# Interface changes in a nanobody against a YjgF-like protein

The target was a YjgF-like protein from leotiomyceta.

Target sequence: MASQLINPSTVHPPRPTYSHIQTIQISPTSTLVTIAGQIGMEPETKTVPSTFAGQVQVALANLGRCLAAVGATPANIIKTTHFVVNLDPQDTSRAEAYLKFIGDHRPPSTLLGVAALADPNLLYEVEAMAIVHH

Starting nanobody, numbered sequentially rather than by an antibody scheme: EVQLLESGGGEVQPGGSLRLSCAASGFTFSSYNMSWYRQAPGKQREWVSTIYPDGGTEYAESVKGRFTISRDNAKNTLYLQMSSLRAEDTAVYYCAKGKGSSGIIVRDEISWGQGTLVTVKP

Predicted starting complex, target first:
Amino acid sequence: MASQLINPSTVHPPRPTYSHIQTIQISPTSTLVTIAGQIGMEPETKTVPSTFAGQVQVALANLGRCLAAVGATPANIIKTTHFVVNLDPQDTSRAEAYLKFIGDHRPPSTLLGVAALADPNLLYEVEAMAIVHH
Amino acid sequence: EVQLLESGGGEVQPGGSLRLSCAASGFTFSSYNMSWYRQAPGKQREWVSTIYPDGGTEYAESVKGRFTISRDNAKNTLYLQMSSLRAEDTAVYYCAKGKGSSGIIVRDEISWGQGTLVTVKP
């Protein structure tokens, strides 16, 4: 099965310990795509917004860039996992941004409140898996 | 008060070299990530390189292998050694410091210097 690790130039460089995307051809017509957790880091400036809502917007845009790098769209997503520092069930900004991003598609999704992410300035991270048919 | 003062810019031929310096004061220099950014005419300011307190470095793909970031903690000075310069490297170069952490820089919490112009002649 063909496999490839991809770090698109449209997203910030990953840390040395991982790649943003792995593709694995699982049949003659289907490729599994796994995407490392995306954070709200702006690709051009390598900075994050100060607000939770801002970080959600940028992280989802980065997830979209990773999908586009392998010829996928949000409609190809088969699973998401969302990590939120100090999760507030009454804050709707993540859900609103995610619904706009995912459109009419409703893949399985997990939402977790977490104590911290890899840096104290990170408030949100989202990872995904997708299937691309070819 | 955080102060960052860049120097060393100038005109250079393609393939040439320059060394930029940034004198820093008003904070514990050795404890912070320090970065270089650049802004070409009519373009957004873009990240060039970061050096961490432990000496680790990162580079934008467009400069990797040509630019070397370094720091002298005893002199509170950040450096950028630029070599194999190209026309697309023409920009104002800025020294930058984030706030509060050695980690990820928050967009609206960056301290900037005034910049130093690097011009690579066509």
């Amino acid at each position: 099965m063909a496999s490839q690790l991809i770090n698109p130039s449209t997203v910030h460089p990953p840390r040395p310990t991982y790649s943003h995307i792995q593709t694995i051809q699982i049949s003659p017509t289907s490729t599994l795509v796994t995407i490392a957790g995306q954070i709200g880091m702006e690709p051009e400036t390598k900075t994050v917004p100060s607000t939770f809502a801002g970080q959600v917007q940028v992280a989802l845009a980065n997830l979209g860039r990773c999908l586009a790098a392998v010829g996928a769209t949000p409609a190809n997503i088969i699973k998401t996992t969302h990590f939120v520092v100090n999760l507030d069930p009454q804050d709707t900004s993540r859900a609103e941004a995610y619904l706009k991003f995912i459109g009419d598609h409703r893949p399985p999704s997990t939402l977790l409140g977490v104590a911290a992410l890899a840096d104290p300035n990170l408030l949100y991270e989202v990872e995904a898996m997708a299937i691309v048919h070819h | 008060e955080v102060q960052l003062l860049e120097s060393g810019g100038g005109e250079v031929q393609p393939g040439g070299s320059l060394r930029l310096s940034c004198a820093a004061s008003g904070f514990t220099f050795s404890s912070y990530n320090m970065s270089w950014y650049r802004q070409a005419p009519g373009k957004q300011r873009e990240w060039v390189s970061t050096i961490y307190p432990d000496g680790g470095t990162e580079y934008a793909e467009s400069v990797k292998g040509r630019f070397t970031i370094s720091r002298d903690n005893a002199k509170n000075t950040l450096y950028l050694q630029m070599s194999s310069l190209r026309a697309e490297d023409t920009a104002v170069y800025y020294c930058a410091k984030g706030k509060g952490s050695s980690g990820i820089i928050v967009r609206d919490e960056i301290s900037w210097g005034q910049g130093t112009l690097v011009t690579v002649k066509p």

All structures and effects on binding were computed from predicted interfaces, not measured.

## CDR2 and the CDR3 strand

The Y52E+K99Y change seemed to hurt predicted binding badly. In the starting design, binder Y52 in CDR2 only grazed target R15 and K46, and K99 in CDR3 had no stable contact. The variant could not be placed reliably on the target, a loss those sparse contacts did not explain. The starting design remained the incumbent.

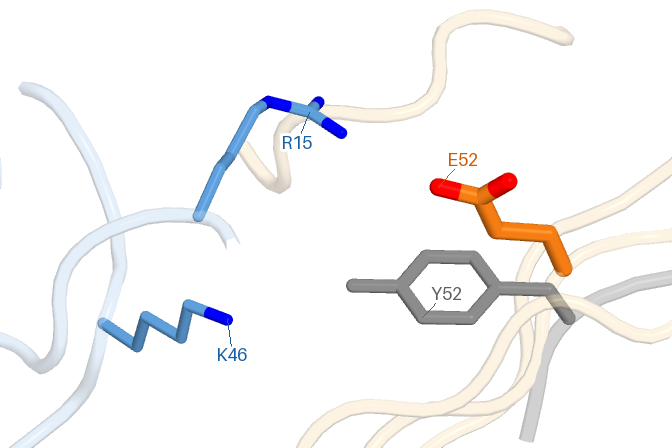
Y52E near target R15 and K46, with the old side chain in gray, the new in orange and target residues in blue. Throughout, dashed lines are the polar contacts of just the one model drawn; the text goes by what most predictions agree on, which may be fewer bonds.

The model indicated that G103F+R107P, both in CDR3, weakened the interface. Binder G103 had brushed target D119, while R107 had formed a salt bridge with target E42, a backbone hydrogen bond with V48 and packing against P49. No dependable pose emerged. Proline lacks both the charge and a backbone NH, a plausible cause, although G103F may have contributed.

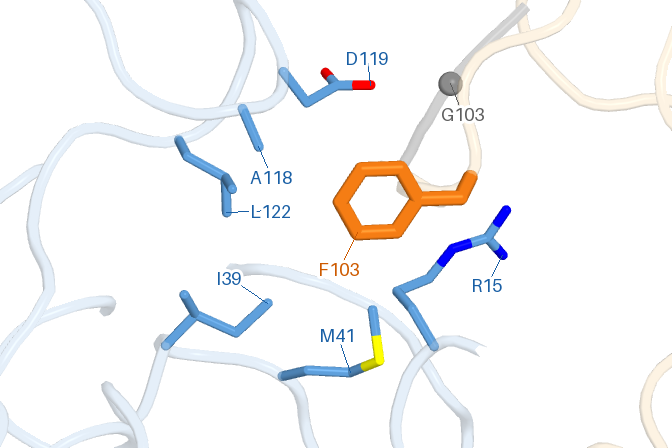
G103F among target R15, M41, D119 and L122.

R107K+D108E amounted to a predicted upgrade to binding and became the incumbent. Binder K107 kept the bonds to target E42 and V48 but gave up P49. Where D108 had only hydrogen-bonded to target S50, E108 also reached its backbone and packed against P49 and S50, perhaps through its extra length. Binder Q44 additionally met target E44. Neither change was tested alone.

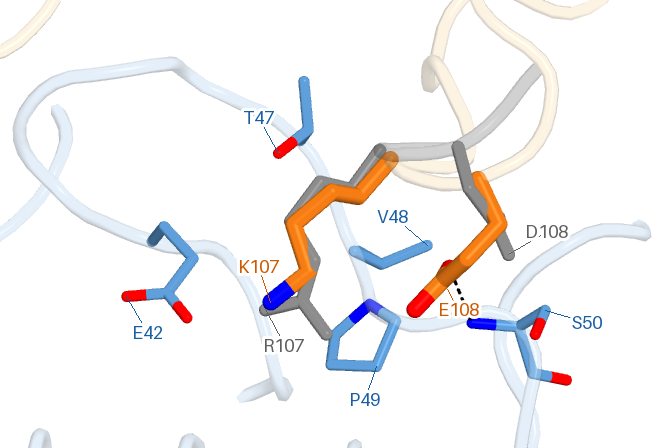
R107K+D108E beside target E42, V48, P49 and S50.

With I105H+K107Y, predicted affinity for the target worsened sharply. Binder I105 and K107 had both paired with the backbone of target V48, with I105 resting against T47 and K107 bridging to E42. The variant found no convincing position, possibly because it gave up an aliphatic contact and a complementary charge together.

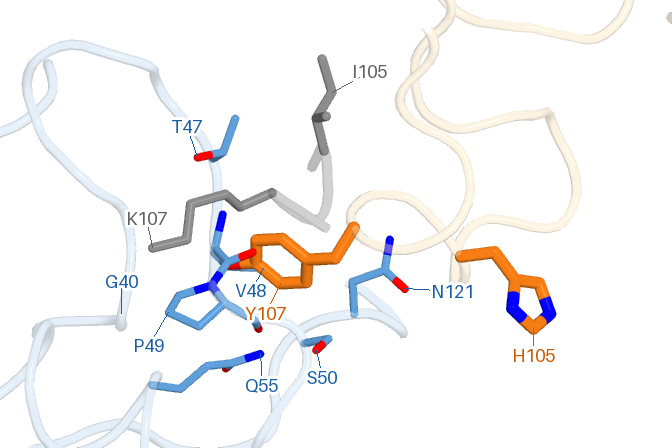
I105H+K107Y laid onto the incumbent's pose, near target T47, V48 and P49.

## CDR3 between the target loops

The I104R+V106L change appeared to do severe harm to modelled binding. Binder I104 had nestled against a partly hydrophobic patch that included target V48 and L122, and V106 had lain against target S50 and N121. The variant's placement was uncertain. A long, charged arginine probably suited that patch poorly, though the leucine's share was unknown.

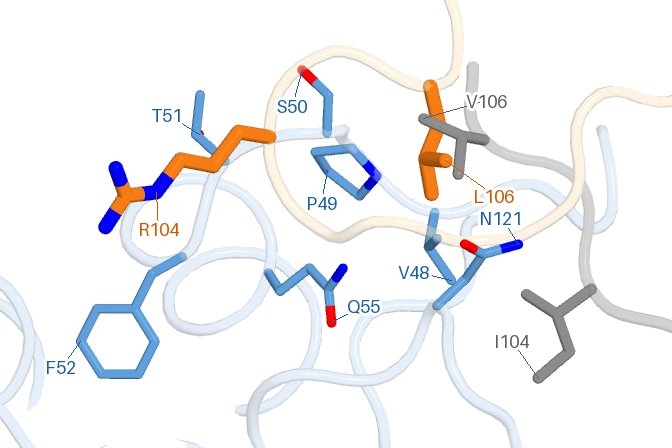
I104R+V106L superimposed on the incumbent's pose, near target V48, S50 and N121.

According to the model, S102Y+K107D greatly weakened the interface. Binder S102 had hydrogen-bonded to target D119 and N121, and K107 had paired with target E42. No reliable complex was obtained. Aspartate would be expected to repel E42, and tyrosine may have been too large for the serine's site.

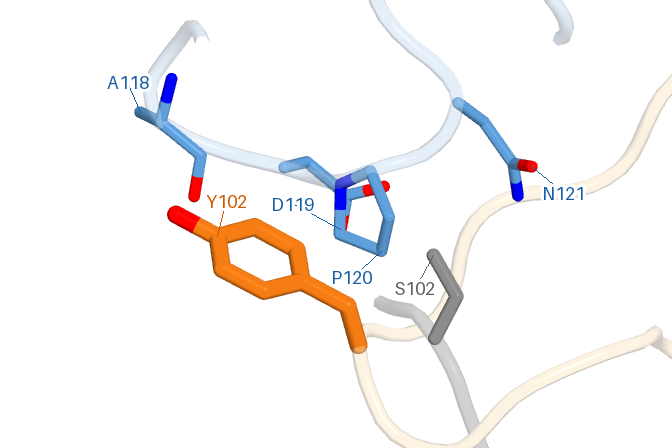
S102Y laid onto the incumbent's pose, beside target A118, D119, P120 and N121.

S101P+G103P counted as an upgrade to predicted binding and was carried forward. Binder position 101 made no lasting contact before or after, and P103 only skimmed target D119, to which G103 had made a backbone hydrogen bond. Binder I104 lost its own backbone bond to D119 but gained packing against target N121. These exchanges did not clearly explain the gain; the prolines may have stiffened CDR3 in a useful shape.

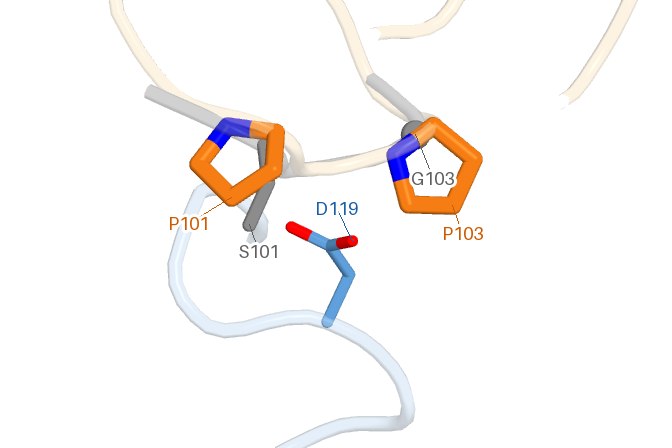
S101P+G103P shown with target D119.

After V106F+K107L, computed affinity worsened. Binder F106 added target V48 and P49 to the valine's contacts, but L107 merely lay against target T47, without the E42 salt bridge or the V48 backbone bond. Binder I104 and E108 also lost some contact with target N121 and S50, respectively. The added hydrophobic surface apparently did not replace the polar pairing.

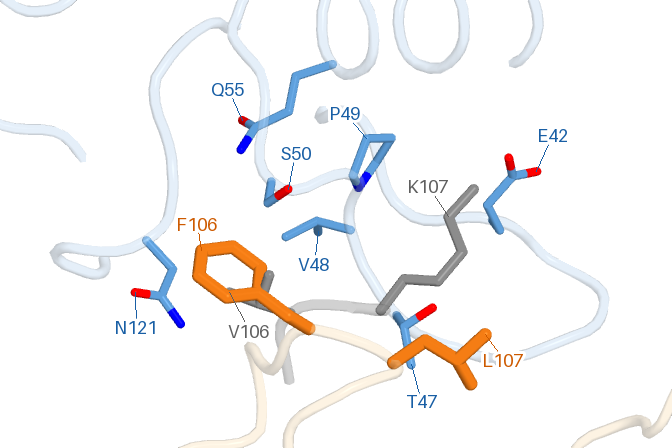
V106F+K107L with target E42, T47, V48, P49 and S50.

## CDR3 and the neighboring loops

The Y52Q+E108F change seemed highly damaging to predicted binding. Binder Y52 had no persistent contact in the incumbent, whereas E108 packed against target P49 and S50 and hydrogen-bonded to the latter. The variant could not be positioned with confidence. Phenylalanine cannot make the glutamate's hydrogen bonds, which made it the likelier, though unproven, cause.

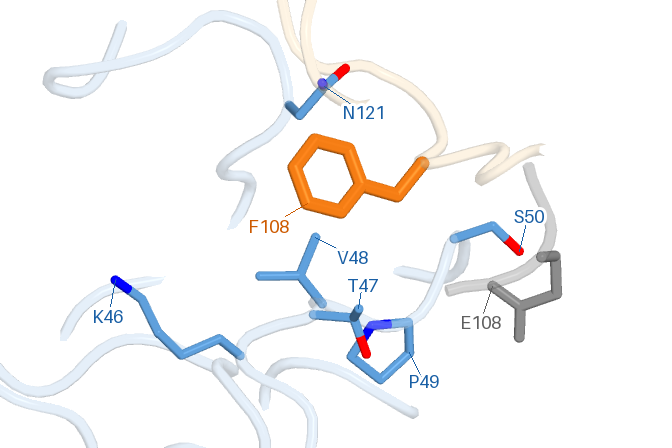
E108F overlaid on the incumbent's pose, near target V48, P49 and S50.

The model suggested that N33A+P101I left the interface about as strong as before, and the incumbent stood. Neither binder position, 33 in CDR1 or 101 in CDR3, engaged the target steadily with either side chain. The result implied that proline at 101 was not essential.

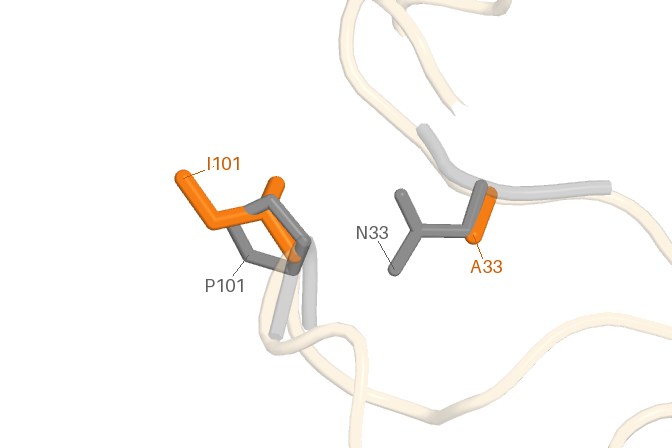
N33A+P101I, with no target residue close enough to draw.

S102F+V106T represented a large downgrade to predicted binding. Binder F102 packed against target P120 in place of the serine's hydrogen bond to D119, and T106 touched target V48 and S50 rather than S50 and N121. Binder I104 regained its backbone bond to D119, while E108 lost packing against S50. Removing a hydroxyl at 102, adding one at 106, or both could have been responsible.

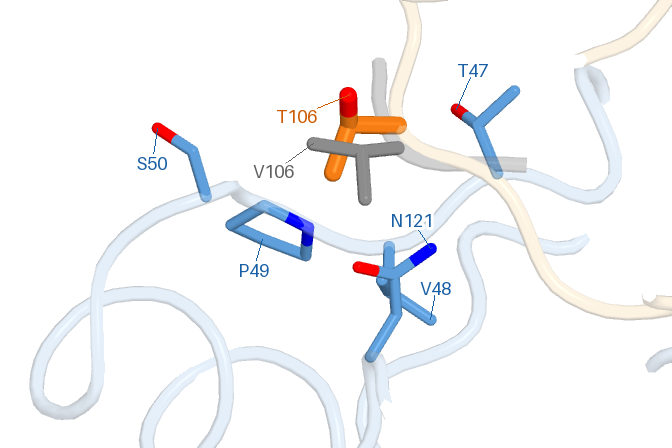
V106T beside target V48, S50 and N121.

With I104V+K107R, expected affinity was roughly maintained, and the pair was not adopted. Binder V104 kept the isoleucine's contacts with target V48, D119, N121 and L122 and added M41. Binder R107 preserved the bonds to target E42 and V48 and reached P49. A branched hydrophobic residue at 104 and a positive charge at 107 seemed to matter more than exact size.

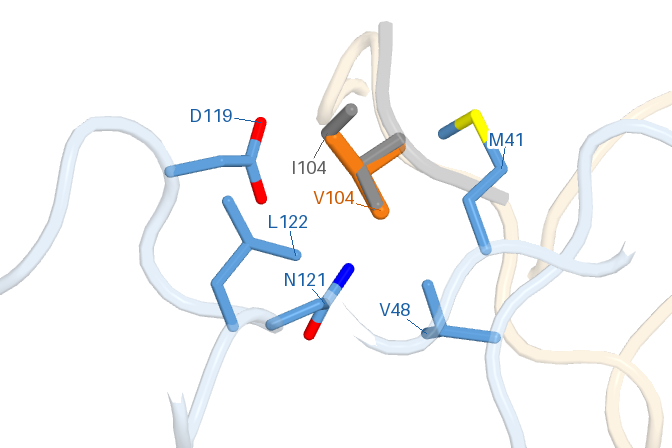
I104V among target M41, V48, D119, N121 and L122.

The V106I+I110L change appeared to do little to modelled binding, so the incumbent stayed. Binder I106 lay against target S50 and N121 as valine had, and L110, like I110, only grazed target T47. Binder K107 picked up packing against T47 without evident benefit. Position 106 apparently accepted a slightly larger side chain that stayed nonpolar and β-branched.

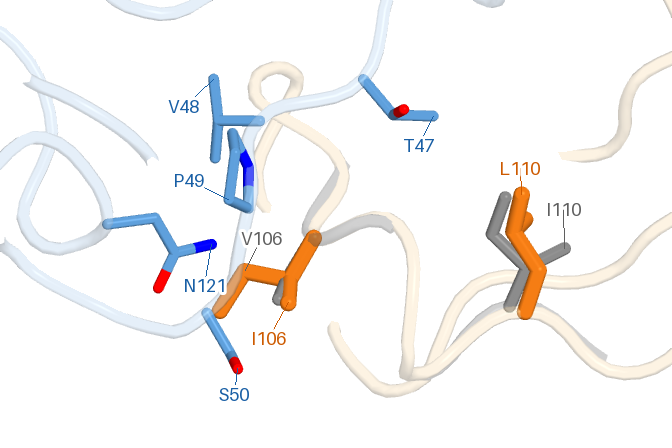
V106I+I110L near target T47, S50 and N121.

## CDR1

The model predicted that N33P+M34I strengthened the interface, and this variant became the incumbent. Neither binder position had a stable target contact before or after, so the contacts offered no explanation. Proline and isoleucine both restrict the backbone and might have steadied CDR1 or the adjacent CDR3, but this step did not separate their effects.

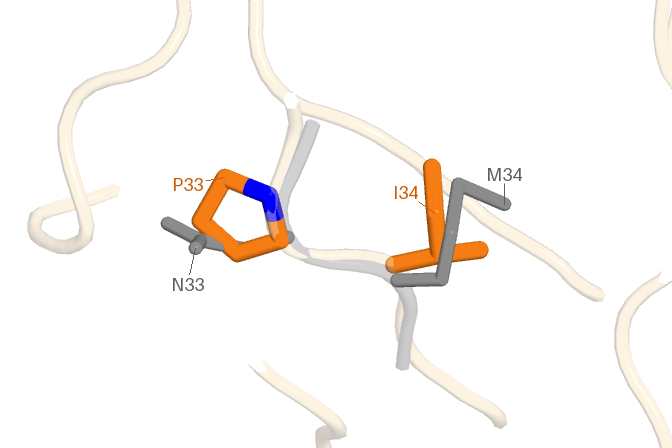
N33P+M34I, with no target residue within drawing distance.

## CDR3 side chains facing target S50 and D119

I104L+V106I came out as a downgrade to computed binding. Binder L104 gained target M41 and lost packing against N121, though its backbone bond to N121 survived. Binder I106 matched the valine's contacts. Because V106I had been tolerated in an earlier pair, suspicion fell on leucine, which branches farther from the backbone than isoleucine or valine.

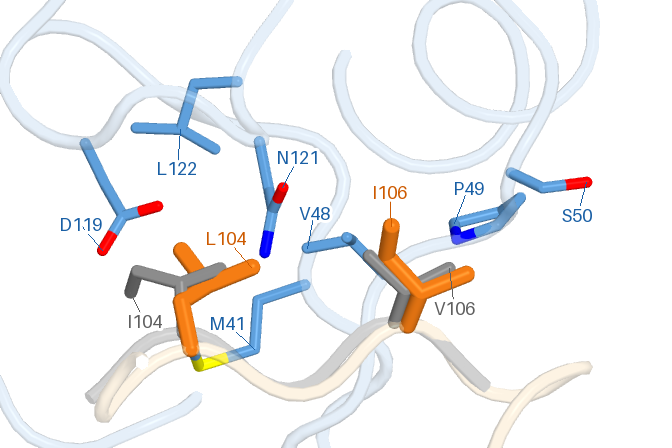
I104L+V106I with target M41, V48, S50, N121 and L122.

Following S102H+V106M, predicted affinity fell steeply. Binder S102 had hydrogen-bonded to target D119, and V106 had fitted against target S50 and N121. The variant gave no trustworthy pose. Histidine may have crowded the serine's site, and flexible methionine may have been a poor substitute for compact valine.

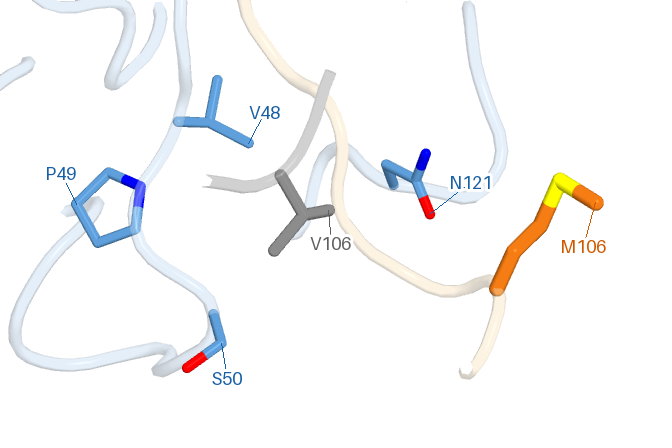
V106M laid onto the incumbent's pose, near target V48, P49, S50 and N121.

The P103H+E108H change seemed to hurt predicted binding. Binder H103 formed a backbone hydrogen bond to target D119, which proline had only brushed, and I104 gained a similar bond along with packing against target M41. Binder H108, however, lost the glutamate's entire hold on target S50. That loss probably outweighed the gains.

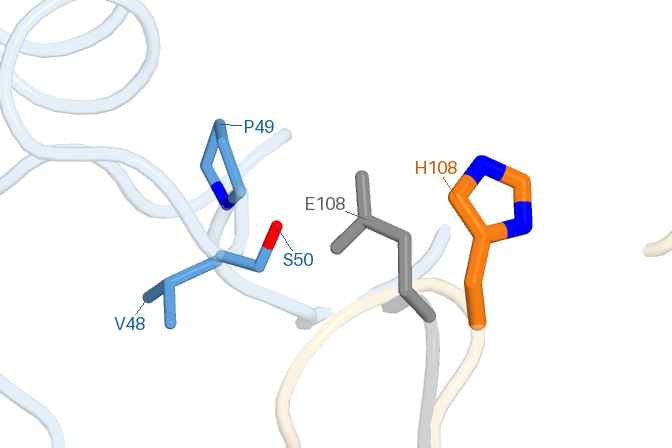
E108H beside target V48, P49 and S50.

In the model, S102N+I104T weakened the interface severely. Binder S102 had bonded to target D119, and I104 had packed against target V48, D119, N121 and L122. The variant's position was left unresolved. Threonine resembles the tolerated valine in shape, so its polarity may have been at fault, although every other variant that replaced S102 had also fared very poorly.

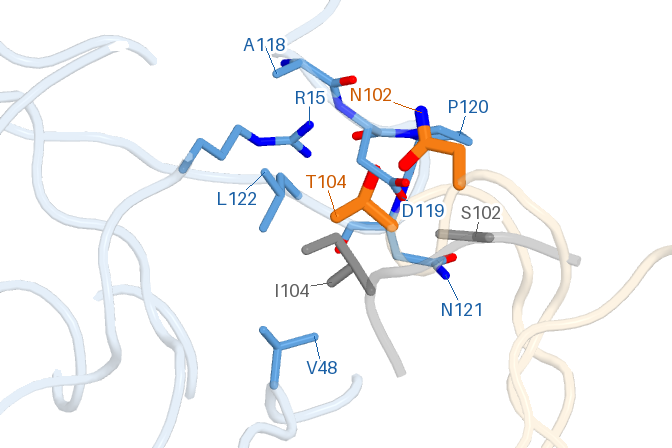
S102N+I104T superimposed on the incumbent's pose, near target V48, D119, N121 and L122.

## The whole interface

The best design overall carried N33P+M34I+S101P+G103P+R107K+D108E. Its predicted binding was far better than that of the starting design, and its interface was modelled with confidence.

Final sequence: EVQLLESGGGEVQPGGSLRLSCAASGFTFSSYPISWYRQAPGKQREWVSTIYPDGGTEYAESVKGRFTISRDNAKNTLYLQMSSLRAEDTAVYYCAKGKGPSPIIVKEEISWGQGTLVTVKP

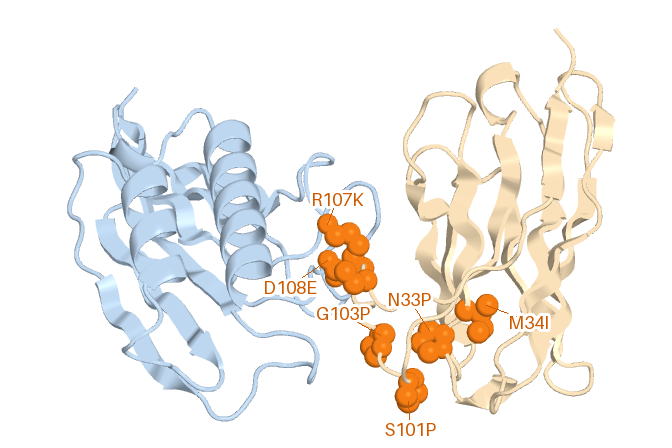
The final complex, with the target in pale blue, the binder in pale orange and side chains that differ from the start as orange spheres.

The predictions favored a binder that gripped the target's E42–S50 loop with both framework and CDR3. Binder Y37 bonded to target T45, W47 paired with the backbone of target E44 and packed against T45 and K46, and E58 in CDR2 formed a salt bridge with target K46; none of these was varied. In CDR3, I105 and K107 paired with the backbone of target V48.

The favored binder side chains were serine at 102 for target D119, isoleucine or valine at 104 for the patch around target V48 and L122, isoleucine at 105 for target T47, and valine or isoleucine at 106 for target S50 and N121. Position 107 did best with lysine or arginine facing target E42, and 108 with glutamate bonding to target S50. The S101P+G103P and N33P+M34I pairs helped, presumably through loop shape.

Since all changes came in pairs, individual blame remained an inference. With that limit, the predictions argued against larger residues at 102, polar residues or leucine at 104, polar or non-β-branched residues at 106, loss of the positive charge at 107, and aromatic rings at 108.